Q: The target is ribosomal RNA small subunit methyltransferase G from Treponema.

Target sequence: MNEKLNEGLKKLGLEFSQNQISRIETYISCVLEFNKTYNLMKADSTDELTVNHILDSLAAAPSIASFIQKIQEKKNIASLQIADIGSGGGCPGIPLAVAFPEQNFMLVERMEKRCGFLESAVCKMNLSNVKVNCIQADLIKPESFDIEVFRAFHPFDSKNTKLLLRMLKKGGILAAYKARTEKISAEMESIKFLVPSYKKIKLEVPFLEDHERNLVVVEK

Starting minibinder: MDFPEDLEKMPPEARRAFTRALMAALQGRPGGTNSEFLDRFLRALERLAREGYGEDMARPLEKLRAR

Modelled complex:
């Protein structure tokens, strides 16, 4: 039994079914096995993976839930297309897809070895609401996604921001996992001509409450 | 509806309760209508208000009832 996962979910206000818990545990096993021979993501133990990647990803779930509701209401649709851009080892996309089984997730990743891992993990998890798209992001058709999520190794610069906005549907939302406020402020100032305003939402990651984590939100 | 501002103002326990209600409402049947979602969510928030979260749910309830 993964006690940190259970306690962390409770702290986030997330009630996962046994099926959702089992899917997360399967994903953890897949990552730890693959990490033995390929440095997929920084985690040497179940606890580190659970806290630094799974719970970090899920810390935005309350915000993502409200974005889903907002778009569902505005467009009168039930299922959204949500992308994890540059998914890497699958965070935040896979944990969010487990949390939101009624929404469609696409993991966008261009590196062949990472794509192979993602496809294998999704299959083993029996995660039917997820597709892996092994492609360079600039080849994705415009206005493909209602919501785009990604973690902080992709800075908001002019090129990346234009690409992210191009892939986003009208009324869509970008949600970027970032750390320190001062770095966010500098980064967003550098692209103010593309993104004149943004929201910053503090993320409280269970067992990492002393670490500054934020979600940077841009609405198209 | 836009709830992030309301969530930030809630104490942690109320925020968690609100999150549980929202997540449960979103996990309705595939193809569920916006009206069905709003009804489920409204009923859940009304229950929370009666269970001691009345002040915390006041703004969200006002927004939902205006629909």
């Amino acid at each position: 039994m993964n006690e940190k996962l259970n306690e962390g979910l409770k702290k986030l206000g997330l009630e996962f079914s046994q099926n959702q818990i089992s899917r997360i545990e399967t994903y953890i096993s897949c990552v730890l096995e693959f990490n033995k021979t390929y440095n997929l993501m920084k985690a040497d133990s179940t606890d580190e993976l659970t806290v630094n990647h799974i719970l970090d990803s899920l810390a935005a779930a309350p915000s993502i839930a409200s974005f889903i509701q907002k778009i569902q209401e505005k467009k009168n649709i039930a299922s959204l297309q949500i992308a994890d851009i540059g998914s890497g080892g699958g965070c935040p996309g896979i944990p969010l897809a487990v949390a939101f089984p009624e929404q469609n997730f696409m993991l966008v990743e261009r590196m062949e070895k990472r794509c192979g891992f993602l496809e294998s993990a999704v299959c083993k998890m029996n995660l039917s609401n997820v597709k892996v798209n092994c492609i360079q992001a600039d080849l994705i058709k415009p206005e493909s996604f209602d919501i785009e999520v990604f973690r902080a190794f992709h800075p908001f610069d002019s090129k990346n921001t234009k690409l992210l906005l191009r892939m986003l549907k009208k009324g869509g939302i970008l949600a970027a996992y970032k750390a320190r406020t001062e770095k966010i402020s500098a980064e967003m100032e550098s692209i103010k001509f593309l993104v004149p305003s943004y929201k910053k939402i503090k993320l409280e990651v269970p067992f990492l409450e002393d670490h500054e984590r934020n979600l940077v939100v841009v609405e198209k | 509806m836009d709830f992030p501002e309301d969530l930030e103002k809630m104490p942690p326990e109320a925020r968690r309760a609100f999150t549980r209600a929202l997540m449960a409402a979103l996990q309705g049947r595939p193809g569920g209508t916006n009206s069905e979602f709003l009804d489920r969510f409204l009923r859940a928030l009304e229950r929370l208000a009666r269970e001691g979260y009345g002040e915390d749910m006041a703004r969200p309830l006002e927004k939902l009832r205006a629909r």

All structures and binding effects discussed here are computed, not measured.

The first design carries F3N, replacing a binder loop residue that only grazes the target's Gln69. What happens?

A: The swap is expected to reduce affinity, so the starting design remains the baseline. The variant cannot be placed reliably on the target, leaving no contacts to inspect. Possibly this position prefers a hydrophobic side chain to a small polar amide.

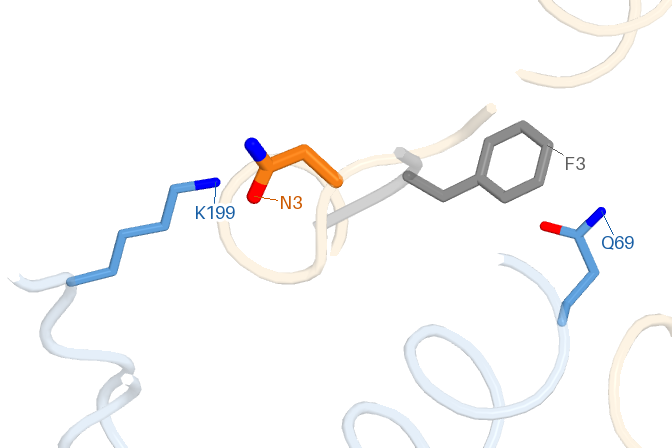
F3N beside target Gln69 and Lys199, with the old side chain in gray, the new one in orange and target residues in blue. Each close-up shows one of several predicted models, with close polar atoms joined by dashes; some don't hold up in repeat predictions, and the text doesn't count them.

Q: In the binder's third helix, Phe37 rests against target Gln69. What does F37I do?

A: Predicted affinity is about the same, and the swap is not kept. Ile37 just brushes target Gln72. Binder Leu38 picks up packing on Gln69 while Leu26 loses it, and binder Arg67 loses its salt bridge to target Glu73. Such gains and losses may cancel.

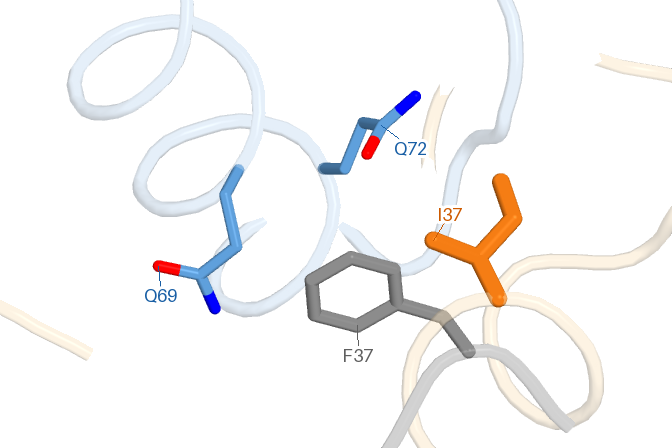
F37I with target Gln69 and Gln72.

Q: And R16P, in the second helix, where the arginine lies against target Lys11 and Gly13?

A: Affinity is expected to hold steady, so the baseline stands. Pro16 keeps only the Lys11 contact, while binder Asn34 gains hydrogen bonds to target Gln69 and Glu73. Proline often disrupts helices, but it appears tolerated here.

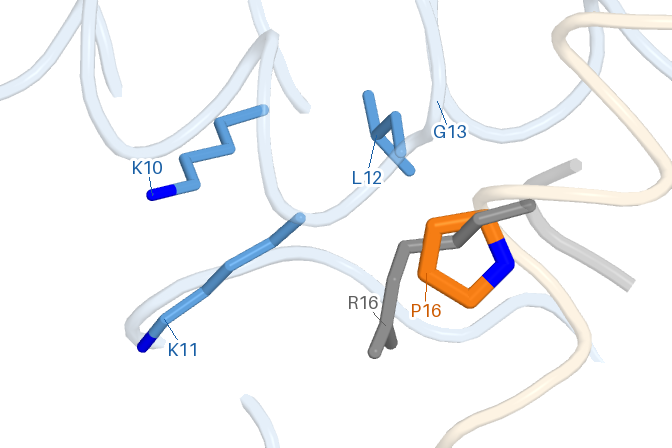
R16P alongside target Lys10, Lys11, Leu12 and Gly13.

Q: Binder Gln27, in a loop, makes glancing contact with target Gln20, Ala99 and Glu102. How does Q27I fare?

A: It is expected to reduce affinity sharply and is dropped. No dependable bound arrangement emerges, and the light contacts of glutamine do not explain so large a loss. The loop may accommodate a branched, nonpolar side chain poorly.

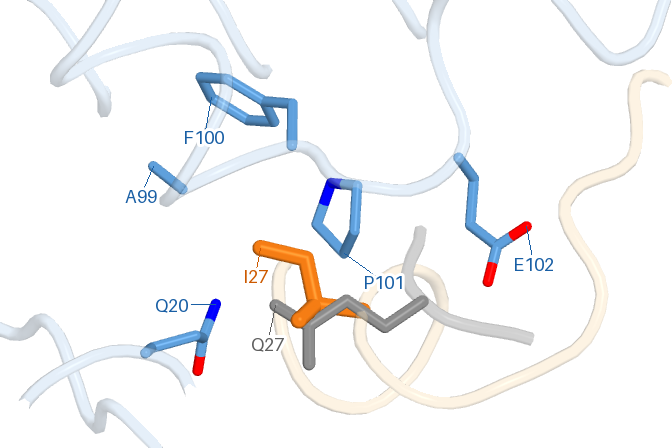
Q27I laid onto the baseline's pose, near target Gln20, Ala99, Phe100 and Glu102.

Q: The next design combines F3Y and M23R. Binder Phe3 grazes target Gln69, and Met23, in the second helix, sits against target Leu14 and Phe100. What is the result?

A: A large reduction in affinity is expected, and neither swap is kept. The binder's placement becomes uncertain. Putting a charged arginine against a hydrophobic patch is a plausible cause, but its effect cannot be separated from the tyrosine's.

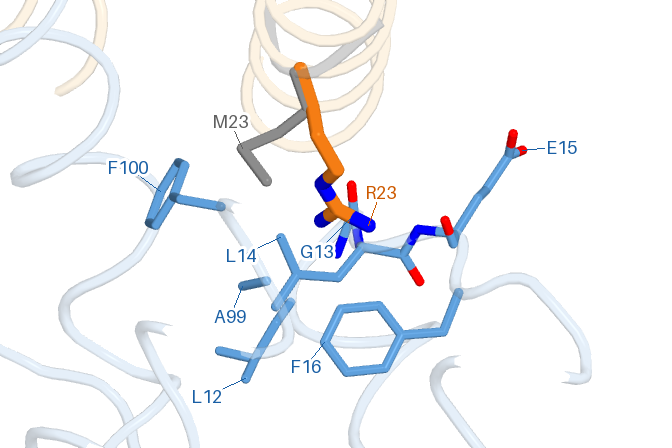
M23R superimposed on the baseline's pose, with target residues including Leu14, Ala99 and Phe100.

Q: What about P4I? That proline, in the binder's first helix, only skims target Ser66.

A: This swap is expected to enhance affinity greatly, and the design becomes the baseline. Ile4 nestles against target Ser63, Ser66, Phe67, Lys199 and Ile201. It probably fills a partly hydrophobic site between the target's helix and strand that proline leaves open. Elsewhere, binder Asp2 gains a salt bridge to target Lys70, and binder Leu26 loses its packing on target Gln69.

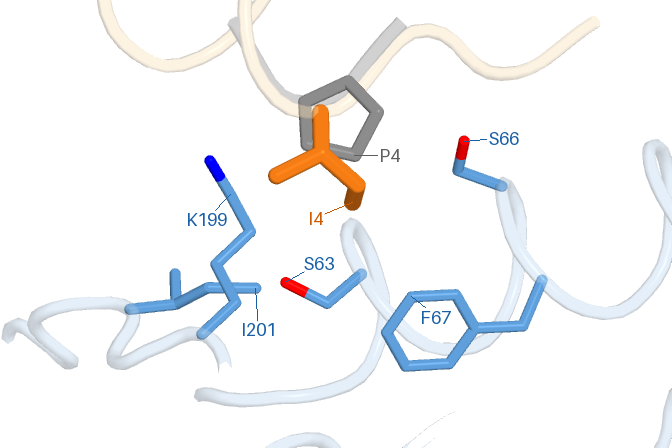
P4I among target Ser63, Ser66, Phe67, Lys199 and Ile201.

Q: Now take D6E with N34S. Binder Asp6, in the first helix, has no stable target contact, while Asn34, in the third, leans on target Glu73. What follows?

A: Together they leave expected affinity essentially unchanged and are set aside. Glu6 still has no steady partner, and Ser34 still meets Glu73. Binder Arg20 gains a backbone hydrogen bond to target Gly13, while binder Met1 and Asp2 lose their bonds to target Glu73 and Lys70, perhaps an even trade.

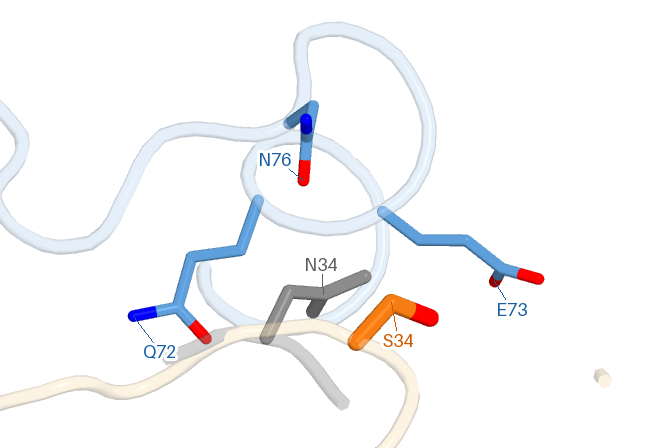
N34S with target Gln72, Glu73 and Asn76.

Q: Binder Arg29 sits in a loop and scarcely reaches target Glu102. Does R29H matter?

A: No real change in affinity is predicted, so arginine stays. His29 makes no lasting contact with the target, which suggests that this side chain contributes little in this baseline.

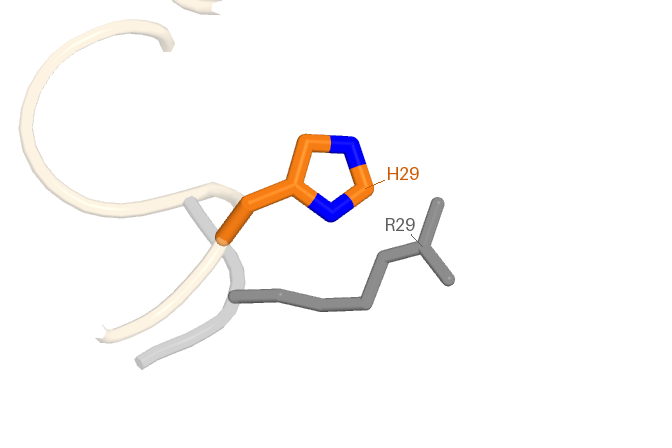
R29H, with no target residue close enough to be drawn.

Q: In the second helix, binder Leu22 presses against target Ala65 and Ser66. What comes of L22Y?

A: It is expected to reduce affinity severely, and leucine is retained. The variant has no trustworthy position on the target. Leucine lies directly against a target helix, so there is probably too little room for tyrosine's long, rigid ring and hydroxyl.

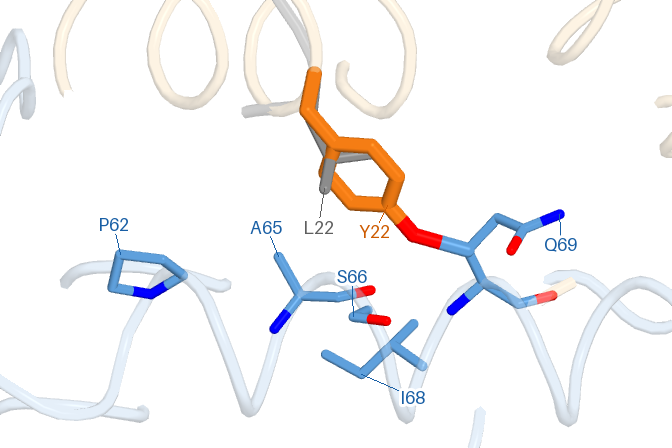
L22Y near target Pro62, Ala65, Ser66, Ile68 and Gln69.

Q: At the binder's N-terminus, Met1 touches target Glu73 and hydrogen-bonds to it through the backbone. How does M1I compare?

A: Enhanced affinity is expected, making this the new baseline. The backbone of Ile1 bonds to both Gln69 and Glu73 of the target, and binder Arg29 now packs against and hydrogen-bonds to target Gln72. The benefit may come from how this particular design settles, more than from the isoleucine side chain itself.

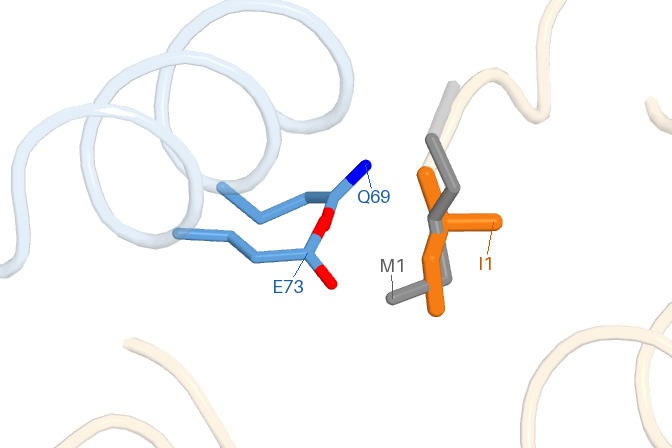
M1I with target Gln69 and Glu73.

Q: Another design pairs I4V with F37R. Binder Ile4 currently contacts target Ser63, Ser66, Phe67 and Ile201, and binder Phe37 lies on target Gln69. How does the pair do?

A: It is expected to enhance affinity, and both swaps enter the baseline. Val4 keeps the hydrophobic partners Phe67 and Ile201, while Arg37 reaches target Ala78. Binder Leu22 and Leu26 gain packing on target Ser66 and Ile68, respectively, although binder Arg29 lets go of target Gln72. The second helix may sit more snugly, but neither swap can take the credit alone.

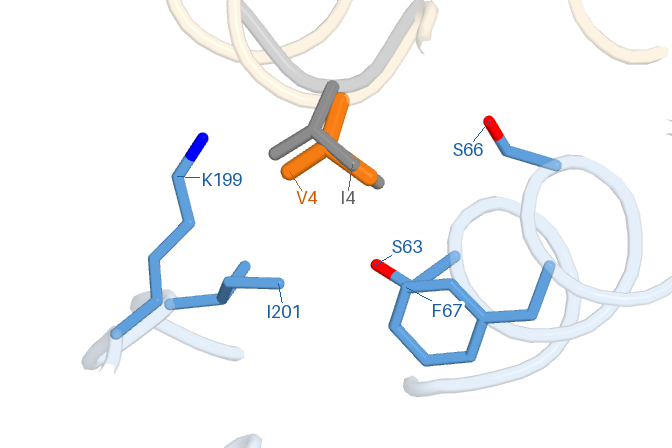
I4V among target Ser63, Ser66, Phe67, Lys199 and Ile201.

Q: Binder Ile1 now rests on target Glu73, with backbone hydrogen bonds to it and to Gln69. What if I1M restores methionine?

A: Expected affinity hardly moves, and isoleucine stays. Met1 keeps the Glu73 interactions but lacks the bond to Gln69, while binder Asp2 gains packing on target Lys70. Isoleucine's earlier advantage seems to depend on the surrounding sequence.

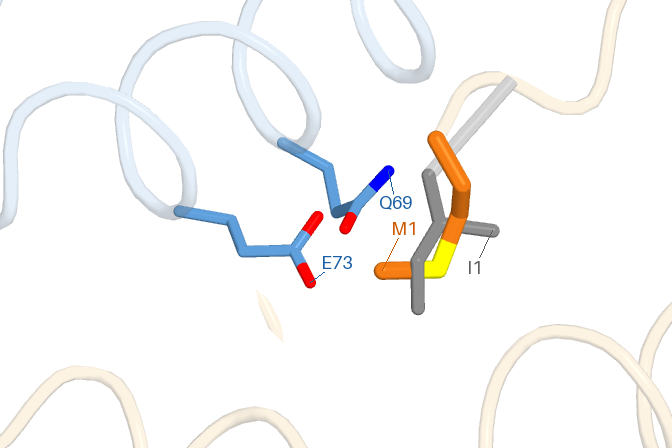
I1M beside target Gln69 and Glu73.

Q: In this baseline, binder Asn34 touches target Gln72 and hydrogen-bonds to target Asn76 and the backbones of Gln72 and Ile77. What is the effect of N34H?

A: The swap is expected to reduce affinity and is not adopted. His34 lies against target Gln72 and Glu73 and bonds to the Glu73 backbone instead. Binder Leu22 and Leu38 also lose packing on target Ser66 and Glu73, respectively. The bulkier ring probably cannot reproduce the amide's hydrogen bonds. Serine's earlier tolerance comes from a baseline that lacks this network.

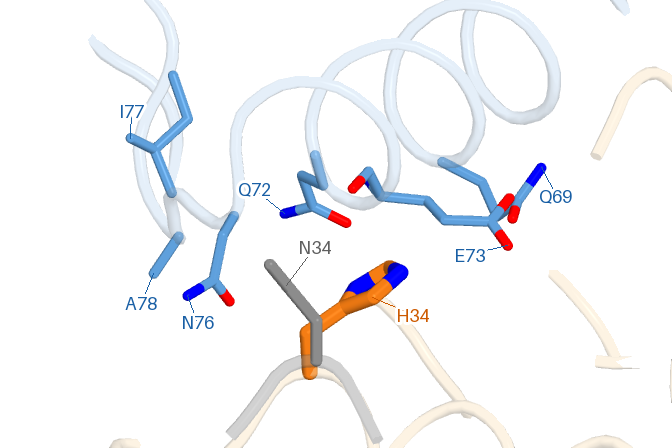
N34H with target residues including Gln72, Glu73, Asn76 and Ile77.

Q: Binder Leu26, in the second helix, fits against target Ala65, Ile68, Gln69 and Phe100. Where does L26V leave things?

A: Affinity is predicted to be much the same, so the baseline keeps leucine. Val26 holds the same partners and adds backbone hydrogen bonds to target Gln72 and Gln103, while binder Asp2 loses its salt bridge to target Lys70. A smaller aliphatic side chain apparently covers this patch adequately.

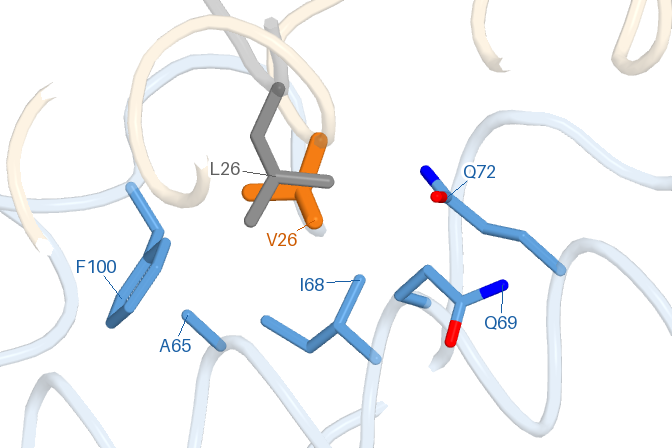
L26V amid target Ala65, Ile68, Gln69, Gln72 and Phe100.

Q: Binder Phe3 now lies against target Gln69, and its backbone bonds to target Ser66. What about F3L?

A: Leucine is expected to enhance affinity and joins the baseline. Leu3 only brushes Gln69, and binder Asn34 gains packing on target Asn76. The contacts at position 3 do not explain the gain. Given the result with asparagine, a hydrophobic side chain smaller than an aromatic one may suit this spot.

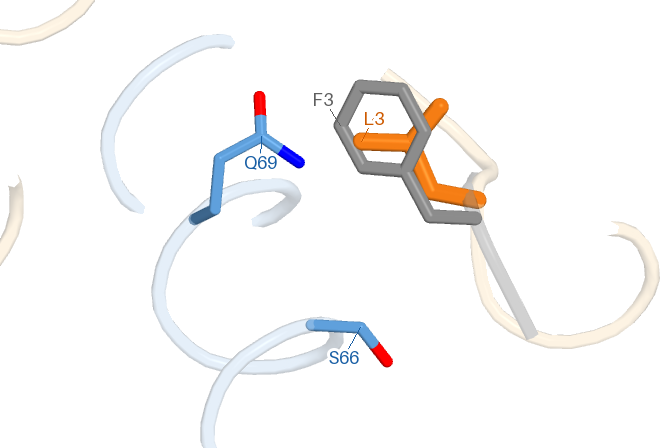
F3L next to target Ser66 and Gln69.

Q: In the first helix, binder Leu7 meets target Pro62. How does L7M turn out?

A: It is expected to be neutral for affinity and is left out. Met7 meets Pro62 too, so these similarly sized hydrophobic side chains seem interchangeable here.

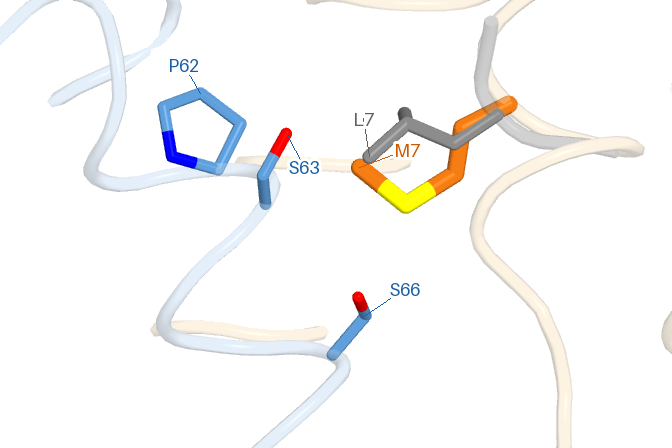
L7M with target Pro62, Ser63 and Ser66.

Q: Binder Gly32 is a loop residue without any persistent target contact. What does G32E bring?

A: An enhancement in affinity is expected, and the swap is carried forward. Glu32 has no persistent contact either, and binder Arg37 loses its packing on target Ala78, so the interface offers no explanation. An effect on loop shape or overall charge is possible.

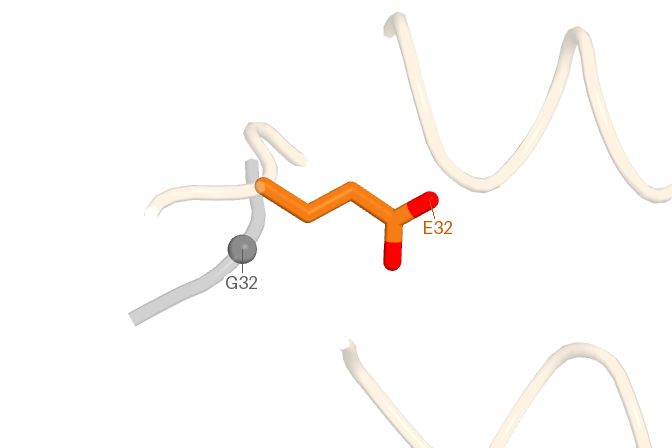
G32E, with no target residue near enough to appear.

Q: Binder Ile1 touches target Glu73 and bonds to it through the backbone. What happens with I1T?

A: Predicted affinity stays level, and the baseline is unchanged. Thr1 keeps the backbone bond and adds a side-chain hydrogen bond to Glu73 in place of packing, while binder Asn34 loses its packing on target Gln72. The polar contact may simply offset what is lost.

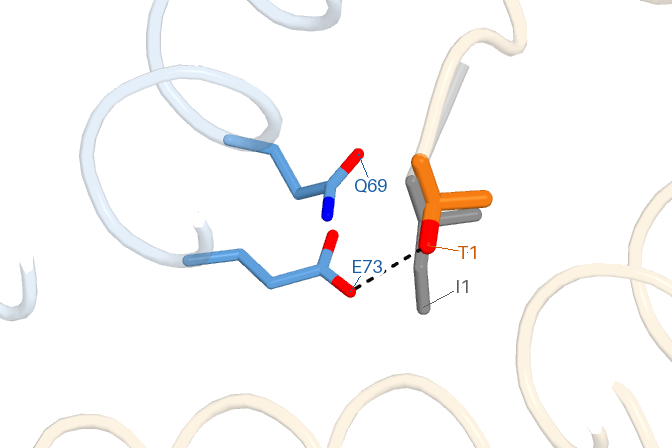
I1T near target Gln69 and Glu73.

Q: Which design ranks highest overall?

A: The one carrying M1I, F3L, P4V, G32E and F37R relative to the start. Together these swaps are expected to enhance affinity greatly, and the interface is predicted with confidence.

Its sequence: IDLVEDLEKMPPEARRAFTRALMAALQGRPGETNSERLDRFLRALERLAREGYGEDMARPLEKLRAR

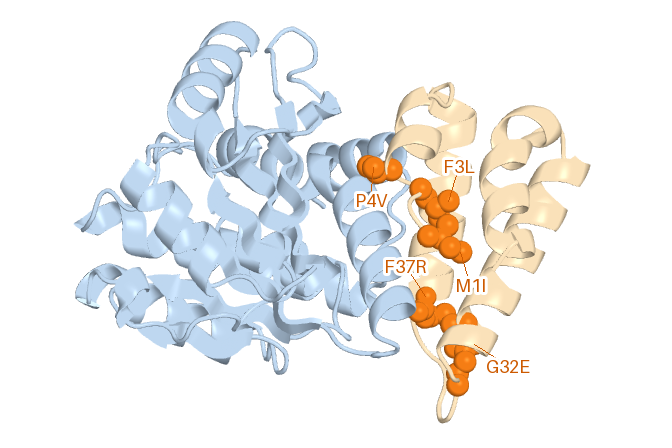
The whole final complex, with the target in pale blue, the binder in pale orange and side chains that differ from the start as orange spheres.

Q: What does this target want from a binder?

A: The predictions favor a branched hydrophobic residue, isoleucine or valine, at binder position 4, against target Phe67 and the neighboring strand. Replacing proline there gives the largest predicted gain from a single swap. Nearby, leucine or methionine at binder position 7 covers target Pro62, and leucine is preferred at position 3.

Along the binder's second helix, they favor nonpolar side chains of moderate size: Leu22 on target Ala65 and Ser66, Met23 on target Leu14 and Phe100, and leucine or valine at position 26 on target Ile68 and Phe100.

Polar contacts surround this core. Binder Asn34 is favored for its hydrogen bonds to target Gln72, Asn76 and Ile77, and binder Arg37 also bonds to Gln72. Position 1 holds target Glu73 through its backbone and accepts several side chains. Modelled salt bridges join binder Asp2 to target Lys70, binder Glu5 and Glu8 to target Lys199, and binder Arg20 to target Glu15, though no swap tests them directly. Glutamate is favored at binder position 32 without a steady target contact.

The predictions argue against tyrosine at binder position 22, isoleucine at 27, histidine at 34, asparagine at 3, and the combination of arginine at 23 with tyrosine at 3.